An arginine projects from a strand of bacterial ribosomal protein uL22, a component of the large subunit, with a lysine close by on one side and a phenylalanine on the other. This strand lies within the site addressed by a 65-residue minibinder. All structures and binding outcomes here are computed, and none comes from an experiment.

Target: MEVRAKLRFVRMGPRKARLVADLIRGKGSEEAVNILRFTQKAAAKIISKLLKSAIANATQKKSIDIDRLYVKQITVDQGPMMKRFMPRALGRATTIRKKTSHIQIVLDEK

Starting binder: GKKEEMLSRVREGLKKLKEENPDYNLDIPVEWFDGGVQLYEPADIPEEIDEKISKIVEDIIDEVQ

Predicted complex (target, then binder):
């Protein structure tokens, strides 16, 4: 039985998020939490919160044993790019583009 | 400020969307991260609703900047 959690519009580029997501793909849920706890990246904090939300949904909604849960899938999709203007010299402005990501975790029973 | 206005507007827009679509669980927590909002969506949202969420959030981001 699969349990899914999704986080949208994260102000983080997909490449940075995928580096951390790759660390937990296929791991047991408790191992994944520990990996993220000791990963010193901003993405680890975001993904850890999402993972914990998915675990809570699985244990509460379906009464699934936490020891049987593992990260079946974690995907990072590119979200919309957010534009920001930075004023420069008179009559000129620089456009700064901020990438966003959509992250989805799928937990399943072993 | 910008943070409070953006959070308030996104939450208000999502509340209206929830009221317009009572058949779905559209309780979507919104948080602030690194100068922007992020949304914790239920996994079973139809694509049509998901596109409406995107429009709401993107329009507000454009307006509040």
């Amino acid at each position: 039985m699969e349990v899914r959690a999704k986080l949208r519009f994260v102000r983080m580029g997909p490449r940075k998020a995928r580096l951390v997501a790759d660390l937990i793909r296929g791991k047991g849920s408790e191992e994944a939490v520990n990996i993220l706890r000791f990963t010193q990246k901003a993405a680890a904090k975001i993904i850890s919160k999402l993972l914990k939300s998915a675990i809570a949904n699985a244990t509460q909604k379906k009464s699934i044993d936490i020891d049987r849960l593992y990260v079946k899938q974690i995907t990072v999709d590119q979200g919309p790019m957010m534009k920001r203007f930075m004023p420069r010299a008179l009559g000129r402005a620089t456009t700064i583009r901020k990438k966003t990501s959509h992250i989805q975790i799928v937990l399943d029973e072993k | 400020g910008k943070k409070e206005e953006m959070l308030s507007r996104v939450r208000e827009g999502l509340k209206k969307l929830k009221e317009e679509n009572p058949d779905y669980n559209l309780d979507i927590p919104v948080e602030w991260f690194d100068g922007g909002v992020q949304l914790y969506e239920p996994a079973d949202i139809p694509e049509e609703i998901d596109e409406k969420i995107s429009k709401i959030v993107e329009d507000i981001i454009d307006e509040v900047q």

The arginine is target R8. Binder L39 and E41 pair with its strand through backbone hydrogen bonds, while a binder helix supplies D50 and S54 to meet R8 itself. Nearby, binder F33 rests against a largely hydrophobic patch. Each variant is made from the best design so far, called the template, and compared with it. Mutated positions always belong to the binder, and the residues they touch to the target.

We begin with L39F/D50Q/S54W. L39 pairs with the R8 backbone and packs against F9, D50 forms salt bridges with K6 and R8, and S54 hydrogen-bonds to R8. The predicted consequence is greatly weakened binding, with no reliable pose. Losing a charge while adding bulky rings may disrupt the surroundings of R8, though the mutations cannot be judged separately.

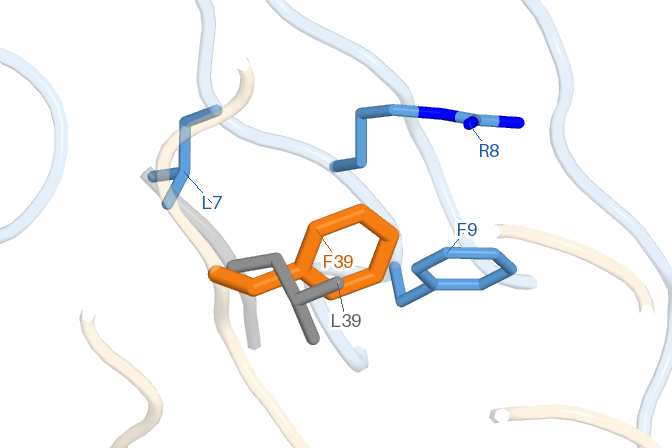
L39F overlaid on the template's pose near target L7, R8 and F9, with the old side chain gray, the new one orange and target residues blue. In every panel, a dashed line is a polar contact in that particular model; some don't hold up in repeat predictions, and the text doesn't count them.

In D34S/E41D, D34 contacts R11, and E41 pairs with the K6 backbone and forms a salt bridge to R8. Modelled target engagement is comparable to the template's, so the template stays. S34 keeps the backbone hydrogen bond to R11, and D41 keeps both the pairing and the salt bridge. A shorter acid apparently suffices at 41.

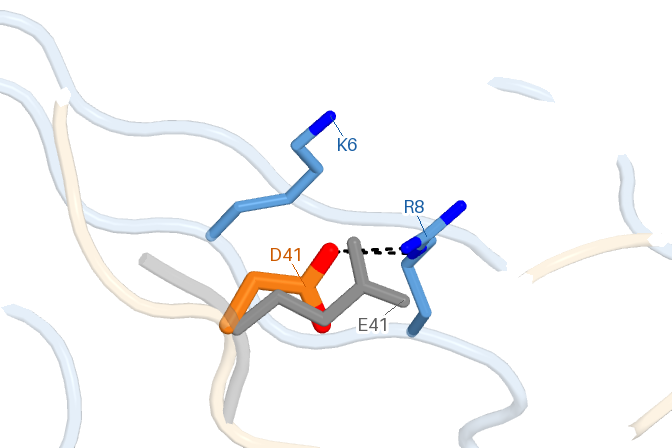
E41D beside target K6 and R8.

F33T/E41N alters that same acid along with F33, which packs against V10, R11, M12 and I46. Per the model, the pair probably impairs recognition severely. No placement is convincing. Threonine covers less hydrophobic surface and asparagine cannot form a salt bridge, so either could be responsible.

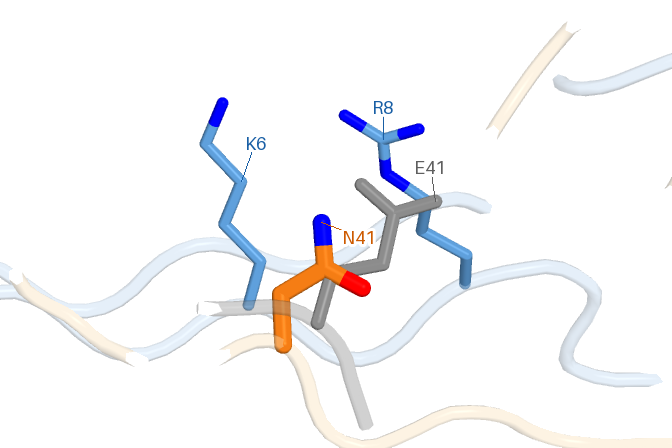
E41N with target K6 and R8.

L39Q/A43D replaces the leucine lying on F9 and an alanine that touches R4. Predicted affinity sinks far below the template's, and the binder's position becomes uncertain. A polar amide may be a poor partner for the F9 ring, although A43D could also contribute.

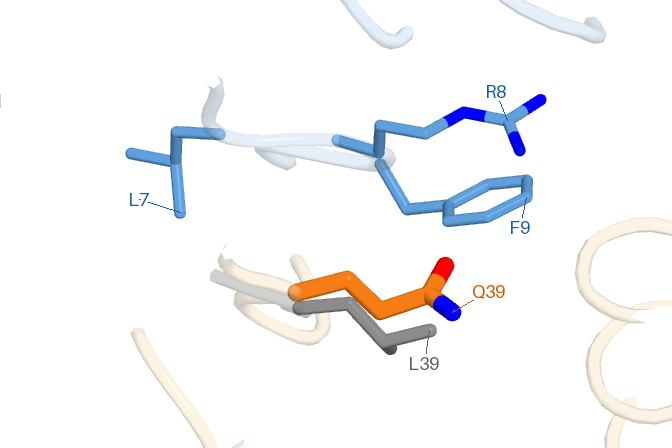
L39Q placed on the template's pose, near target L7, R8 and F9.

E41K/A43S/Q65K changes the acid at R8, the alanine at R4 and the terminal glutamine, which hydrogen-bonds to the K83 backbone. Next to the template, this variant is expected to bind much worse. Without a dependable pose we can only infer a cause, but a lysine facing K6 and R8 would replace attraction with repulsion.

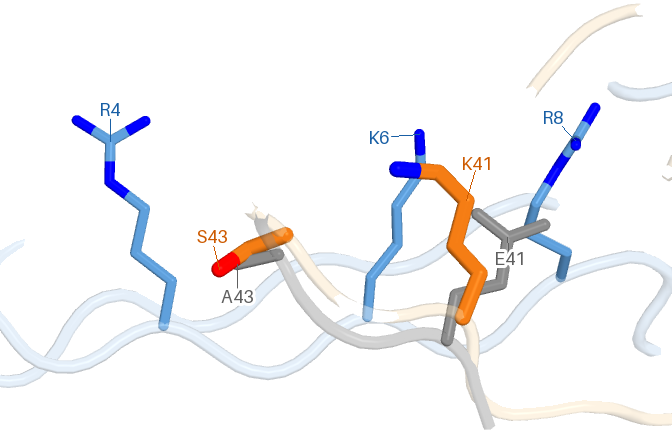
E41K and A43S superposed on the template's pose, with target R4, K6 and R8.

D50W changes only the aspartate that bridges K6 and R8. The computed consequence is weaker binding. W50 packs against R8, but its position loses the salt bridges, and the S54 hydrogen bond and A43 contact also disappear. E41 picks up a salt bridge to K6, which seems insufficient compensation. This basic patch probably prefers a carboxylate to a large ring.

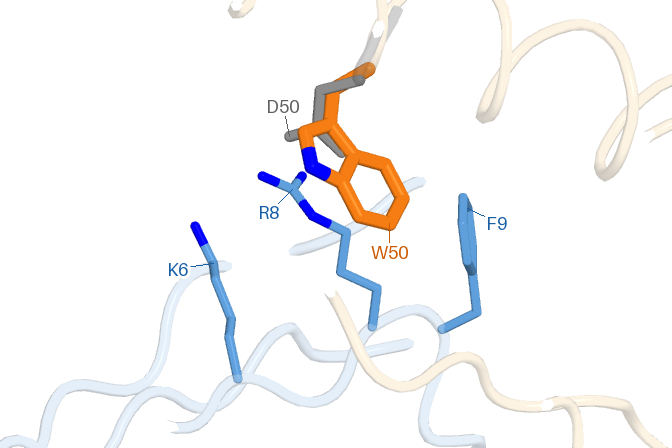
D50W beside target K6, R8 and F9.

In E31R/F33Y/G35W, E31 forms a salt bridge with K49, F33 occupies the hydrophobic patch, and the G35 backbone hydrogen-bonds to R11. Predicted engagement is sharply reduced, leaving no credible complex. Possible causes include repulsion from K49, a buried hydroxyl and the loss of a flexible loop glycine.

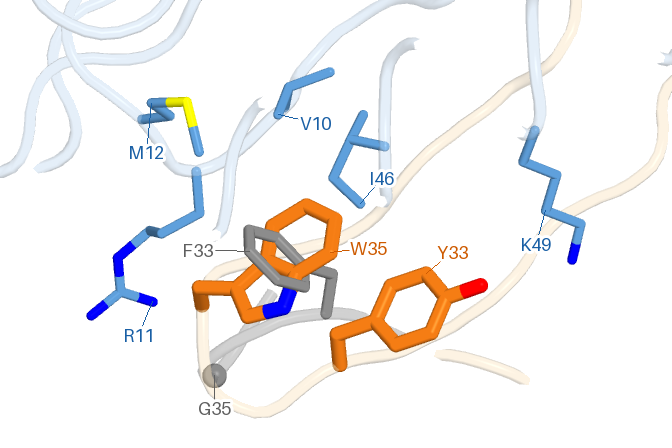
G35W and F33Y laid onto the template's pose, near target V10, R11, M12, I46 and K49.

F33I/Q38R changes the phenylalanine again, together with a glutamine that packs against L7. The model suggests that recognition is badly impaired, and it settles on no clear pose. Isoleucine may fill the patch less well than a ring, and arginine brings charge to a nonpolar contact.

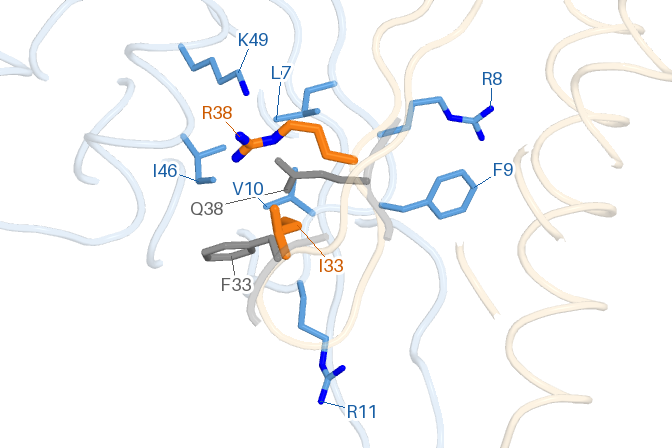
Q38R and F33I on the template's pose, with target L7, V10, R11 and I46 among the surrounding residues.

G36E/L39D replaces a glycine that grazes R11 and the leucine against F9. Affinity probably falls far below the template's in the model, with no trustworthy binding geometry. Acids evidently do not suit every part of this basic target. Aspartate pairs poorly with a phenyl ring and is a weak strand former, though losing the glycine may matter too.

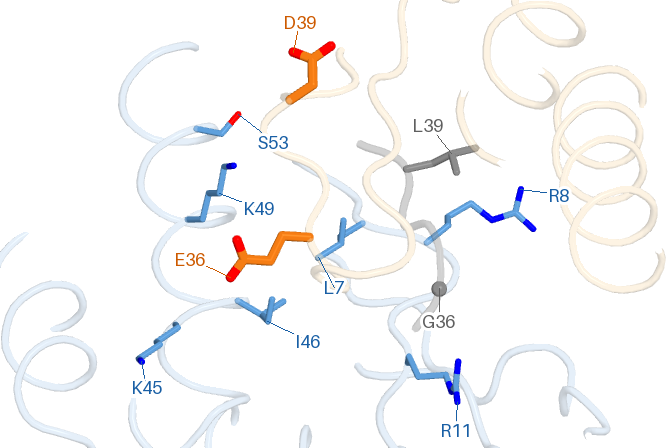
L39D and G36E overlaid on the template's pose, near target L7, R8, R11 and K49.

D34R reverses the charge of the loop residue that packs against R11 and hydrogen-bonds to it through the backbone. The variant is predicted to bind much better and becomes the template. R34 keeps both interactions. Elsewhere, Q38 gains V10 and E41 gains a salt bridge to K6, while G35 loses its bond to R11. These small shifts do not readily explain so large a gain, and charge alone would suggest the opposite.

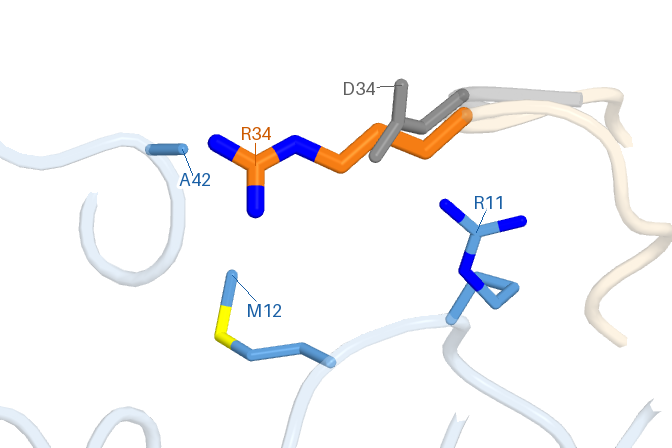
D34R with target R11, M12 and A42.

I28F/R34D/A43Y changes an isoleucine with no steady target contact, the arginine at R11 and the alanine now just brushing R4. The predicted consequence is a large loss of binding. F28 makes no steady contact either, and Y43 only skims the target. D34 keeps its backbone bond but not its packing, and F33 loses R11 and M12. Undoing D34R plausibly accounts for much of the decline.

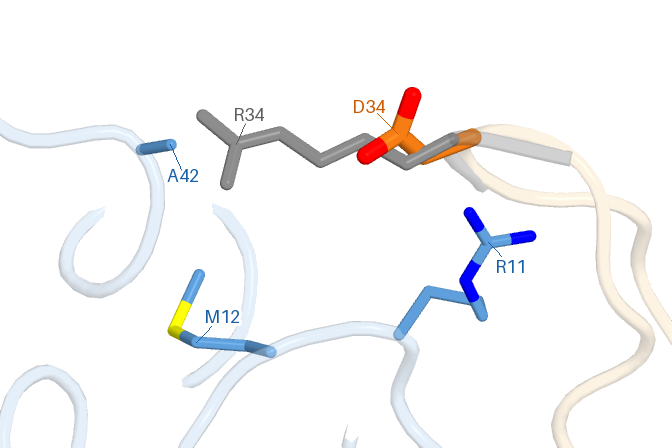
R34D with target R11, M12 and A42.

Q65D alters the terminal residue, which now only brushes K83 and F85. Computed engagement is reduced relative to the template. D65 finds no lasting partner, perhaps because it is too short, while G35 regains its bond to R11. The contacts offer little explanation for the drop.

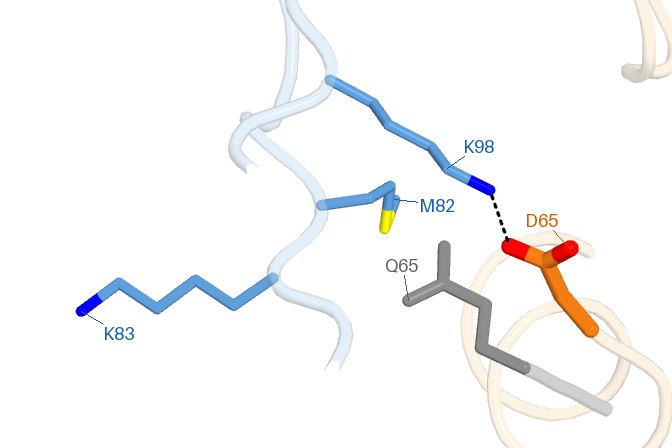
Q65D near target M82, K83 and K98.

R34N/I61A/Q65A shortens the arginine at R11, the isoleucine against M82 and the terminal glutamine. Per the model, recognition probably suffers greatly. N34 hydrogen-bonds to the R11 backbone and A65 packs against R84, but A61 hardly reaches M82 and F33 loses R11. Thinner packing at both places is a likely cause.

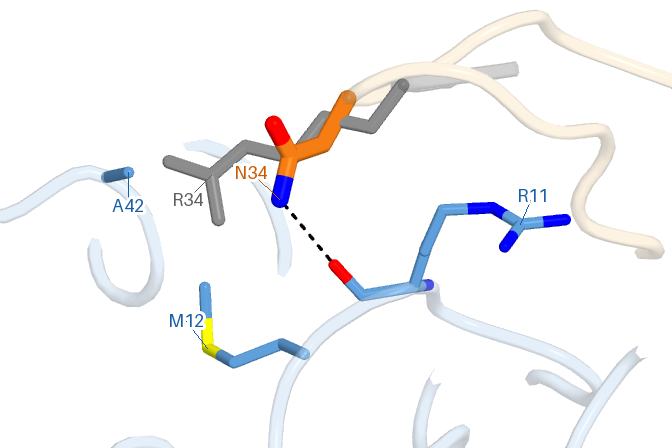
R34N beside target R11, M12 and A42.

In Q38L/A43S, Q38 lies against L7 and V10, and A43 has only a glancing contact with R4. Predicted affinity rises above the template's, and both mutations are carried forward. L38 adds I46 to its partners, F33 gains A42 and D44 packs against R4, while S43 remains marginal. Leucine plausibly suits this hydrophobic cluster better than an amide, although its effect is not isolated.

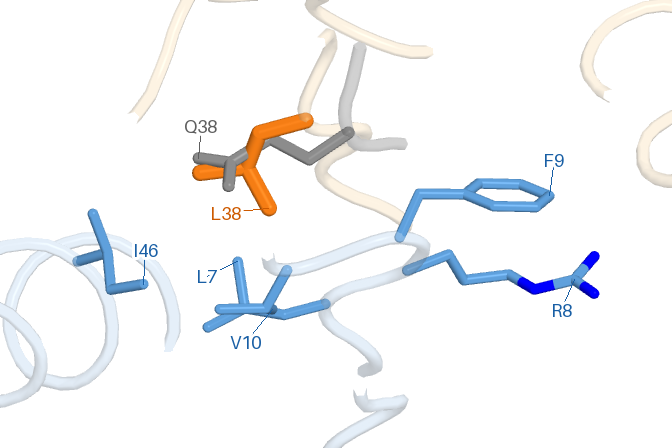
Q38L among target L7, R8, F9, V10 and I46.

F33D/L39I changes the ring now touching V10, M12, A42 and I46, and the leucine on F9. Next to the template, the variant is modelled to bind far worse. I39 preserves the strand pairing and the F9 contact. D33 instead trades the hydrophobic patch for a salt bridge with K49, and L38 loses I46. The abandoned patch is the likelier cause.

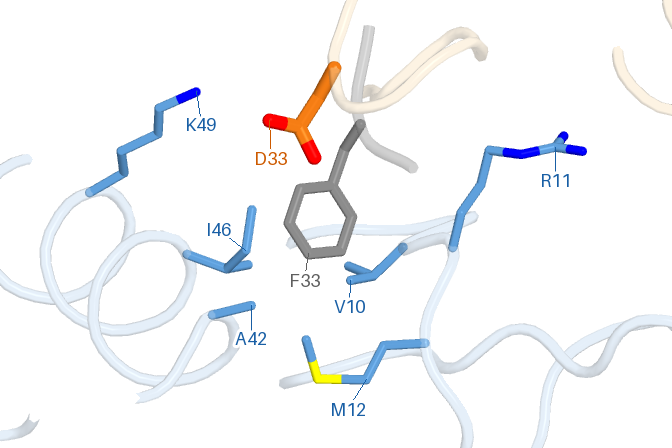
F33D near target V10, M12, A42, I46 and K49.

F33W/D44F/I61M replaces that same ring, the aspartate against R4 and the isoleucine against M82. The predicted consequence is stronger binding, and this variant becomes the template. W33 covers the patch and also reaches R11. F44 packs against R4 and pairs with its backbone, extending the strand pairing, while M61 touches F9 as well as M82. Any of these gains could contribute.

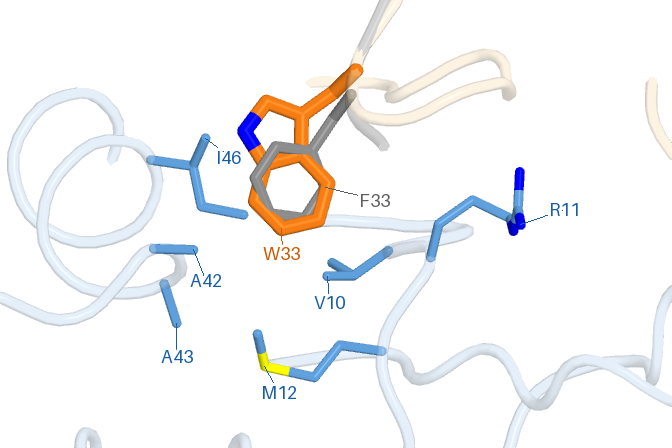
F33W among target V10, R11, M12, A42, A43 and I46.

Q65E alters a glutamine that now lightly touches M82 and K83. Modelled engagement is about level with the template's, so the mutation is not kept. E65 forms a salt bridge with R11, but R34 loses its backbone bond to that residue, and the two effects may cancel.

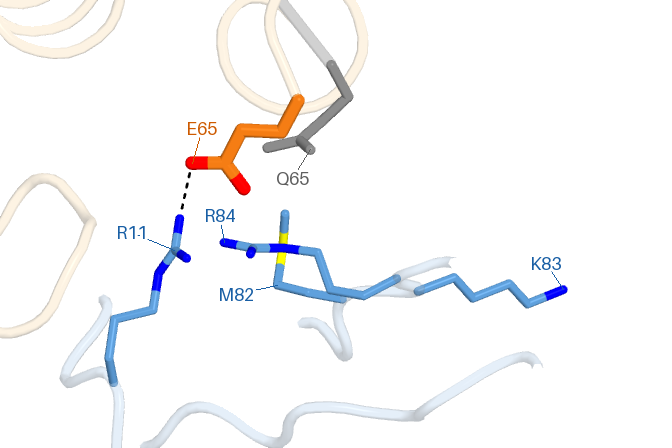
Q65E with target R11, M82, K83 and R84.

The best design overall carries F33W/D34R/Q38L/A43S/D44F/I61M. It has a confidently modelled interface and is predicted to bind far better than the starting design.

Final binder: GKKEEMLSRVREGLKKLKEENPDYNLDIPVEWWRGGVLLYEPSFIPEEIDEKISKIVEDIMDEVQ

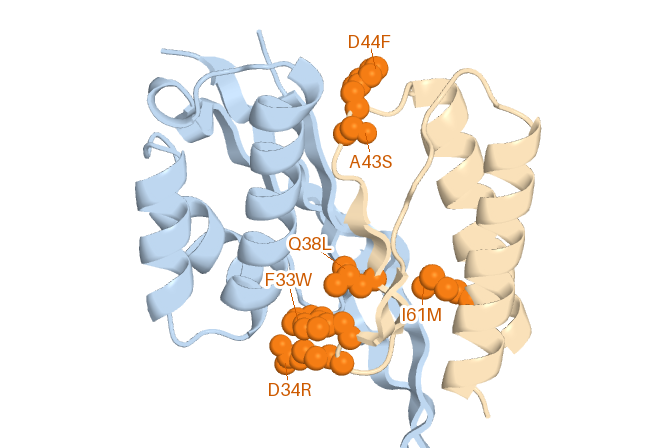
The final complex, with the target pale blue, the binder pale orange and side chains that differ from the start as orange spheres.

The predictions favor a binder that pairs with the target strand at R4, K6 and R8 through positions 44, 41 and 39, and that meets K6 and R8 with acids at 41 and 50, supported by S54. They favor a large hydrophobic ring at 33 over target V10, M12, A42 and I46, with leucine beside it at 38. Arginine at 34 has the clearest individual support, though its mechanism is unclear. Nonpolar side chains at 39 and 61 cover F9 and M82, while binder E31 and Y40 stay against target K49.

The predictions argue against losing the acids around R8, putting small or charged residues at 33, and placing polar ones at 39, although much of this evidence comes from combined mutations. Adding an acid at the terminus brings no predicted benefit, and a new salt bridge appears to be a poor exchange for hydrophobic packing.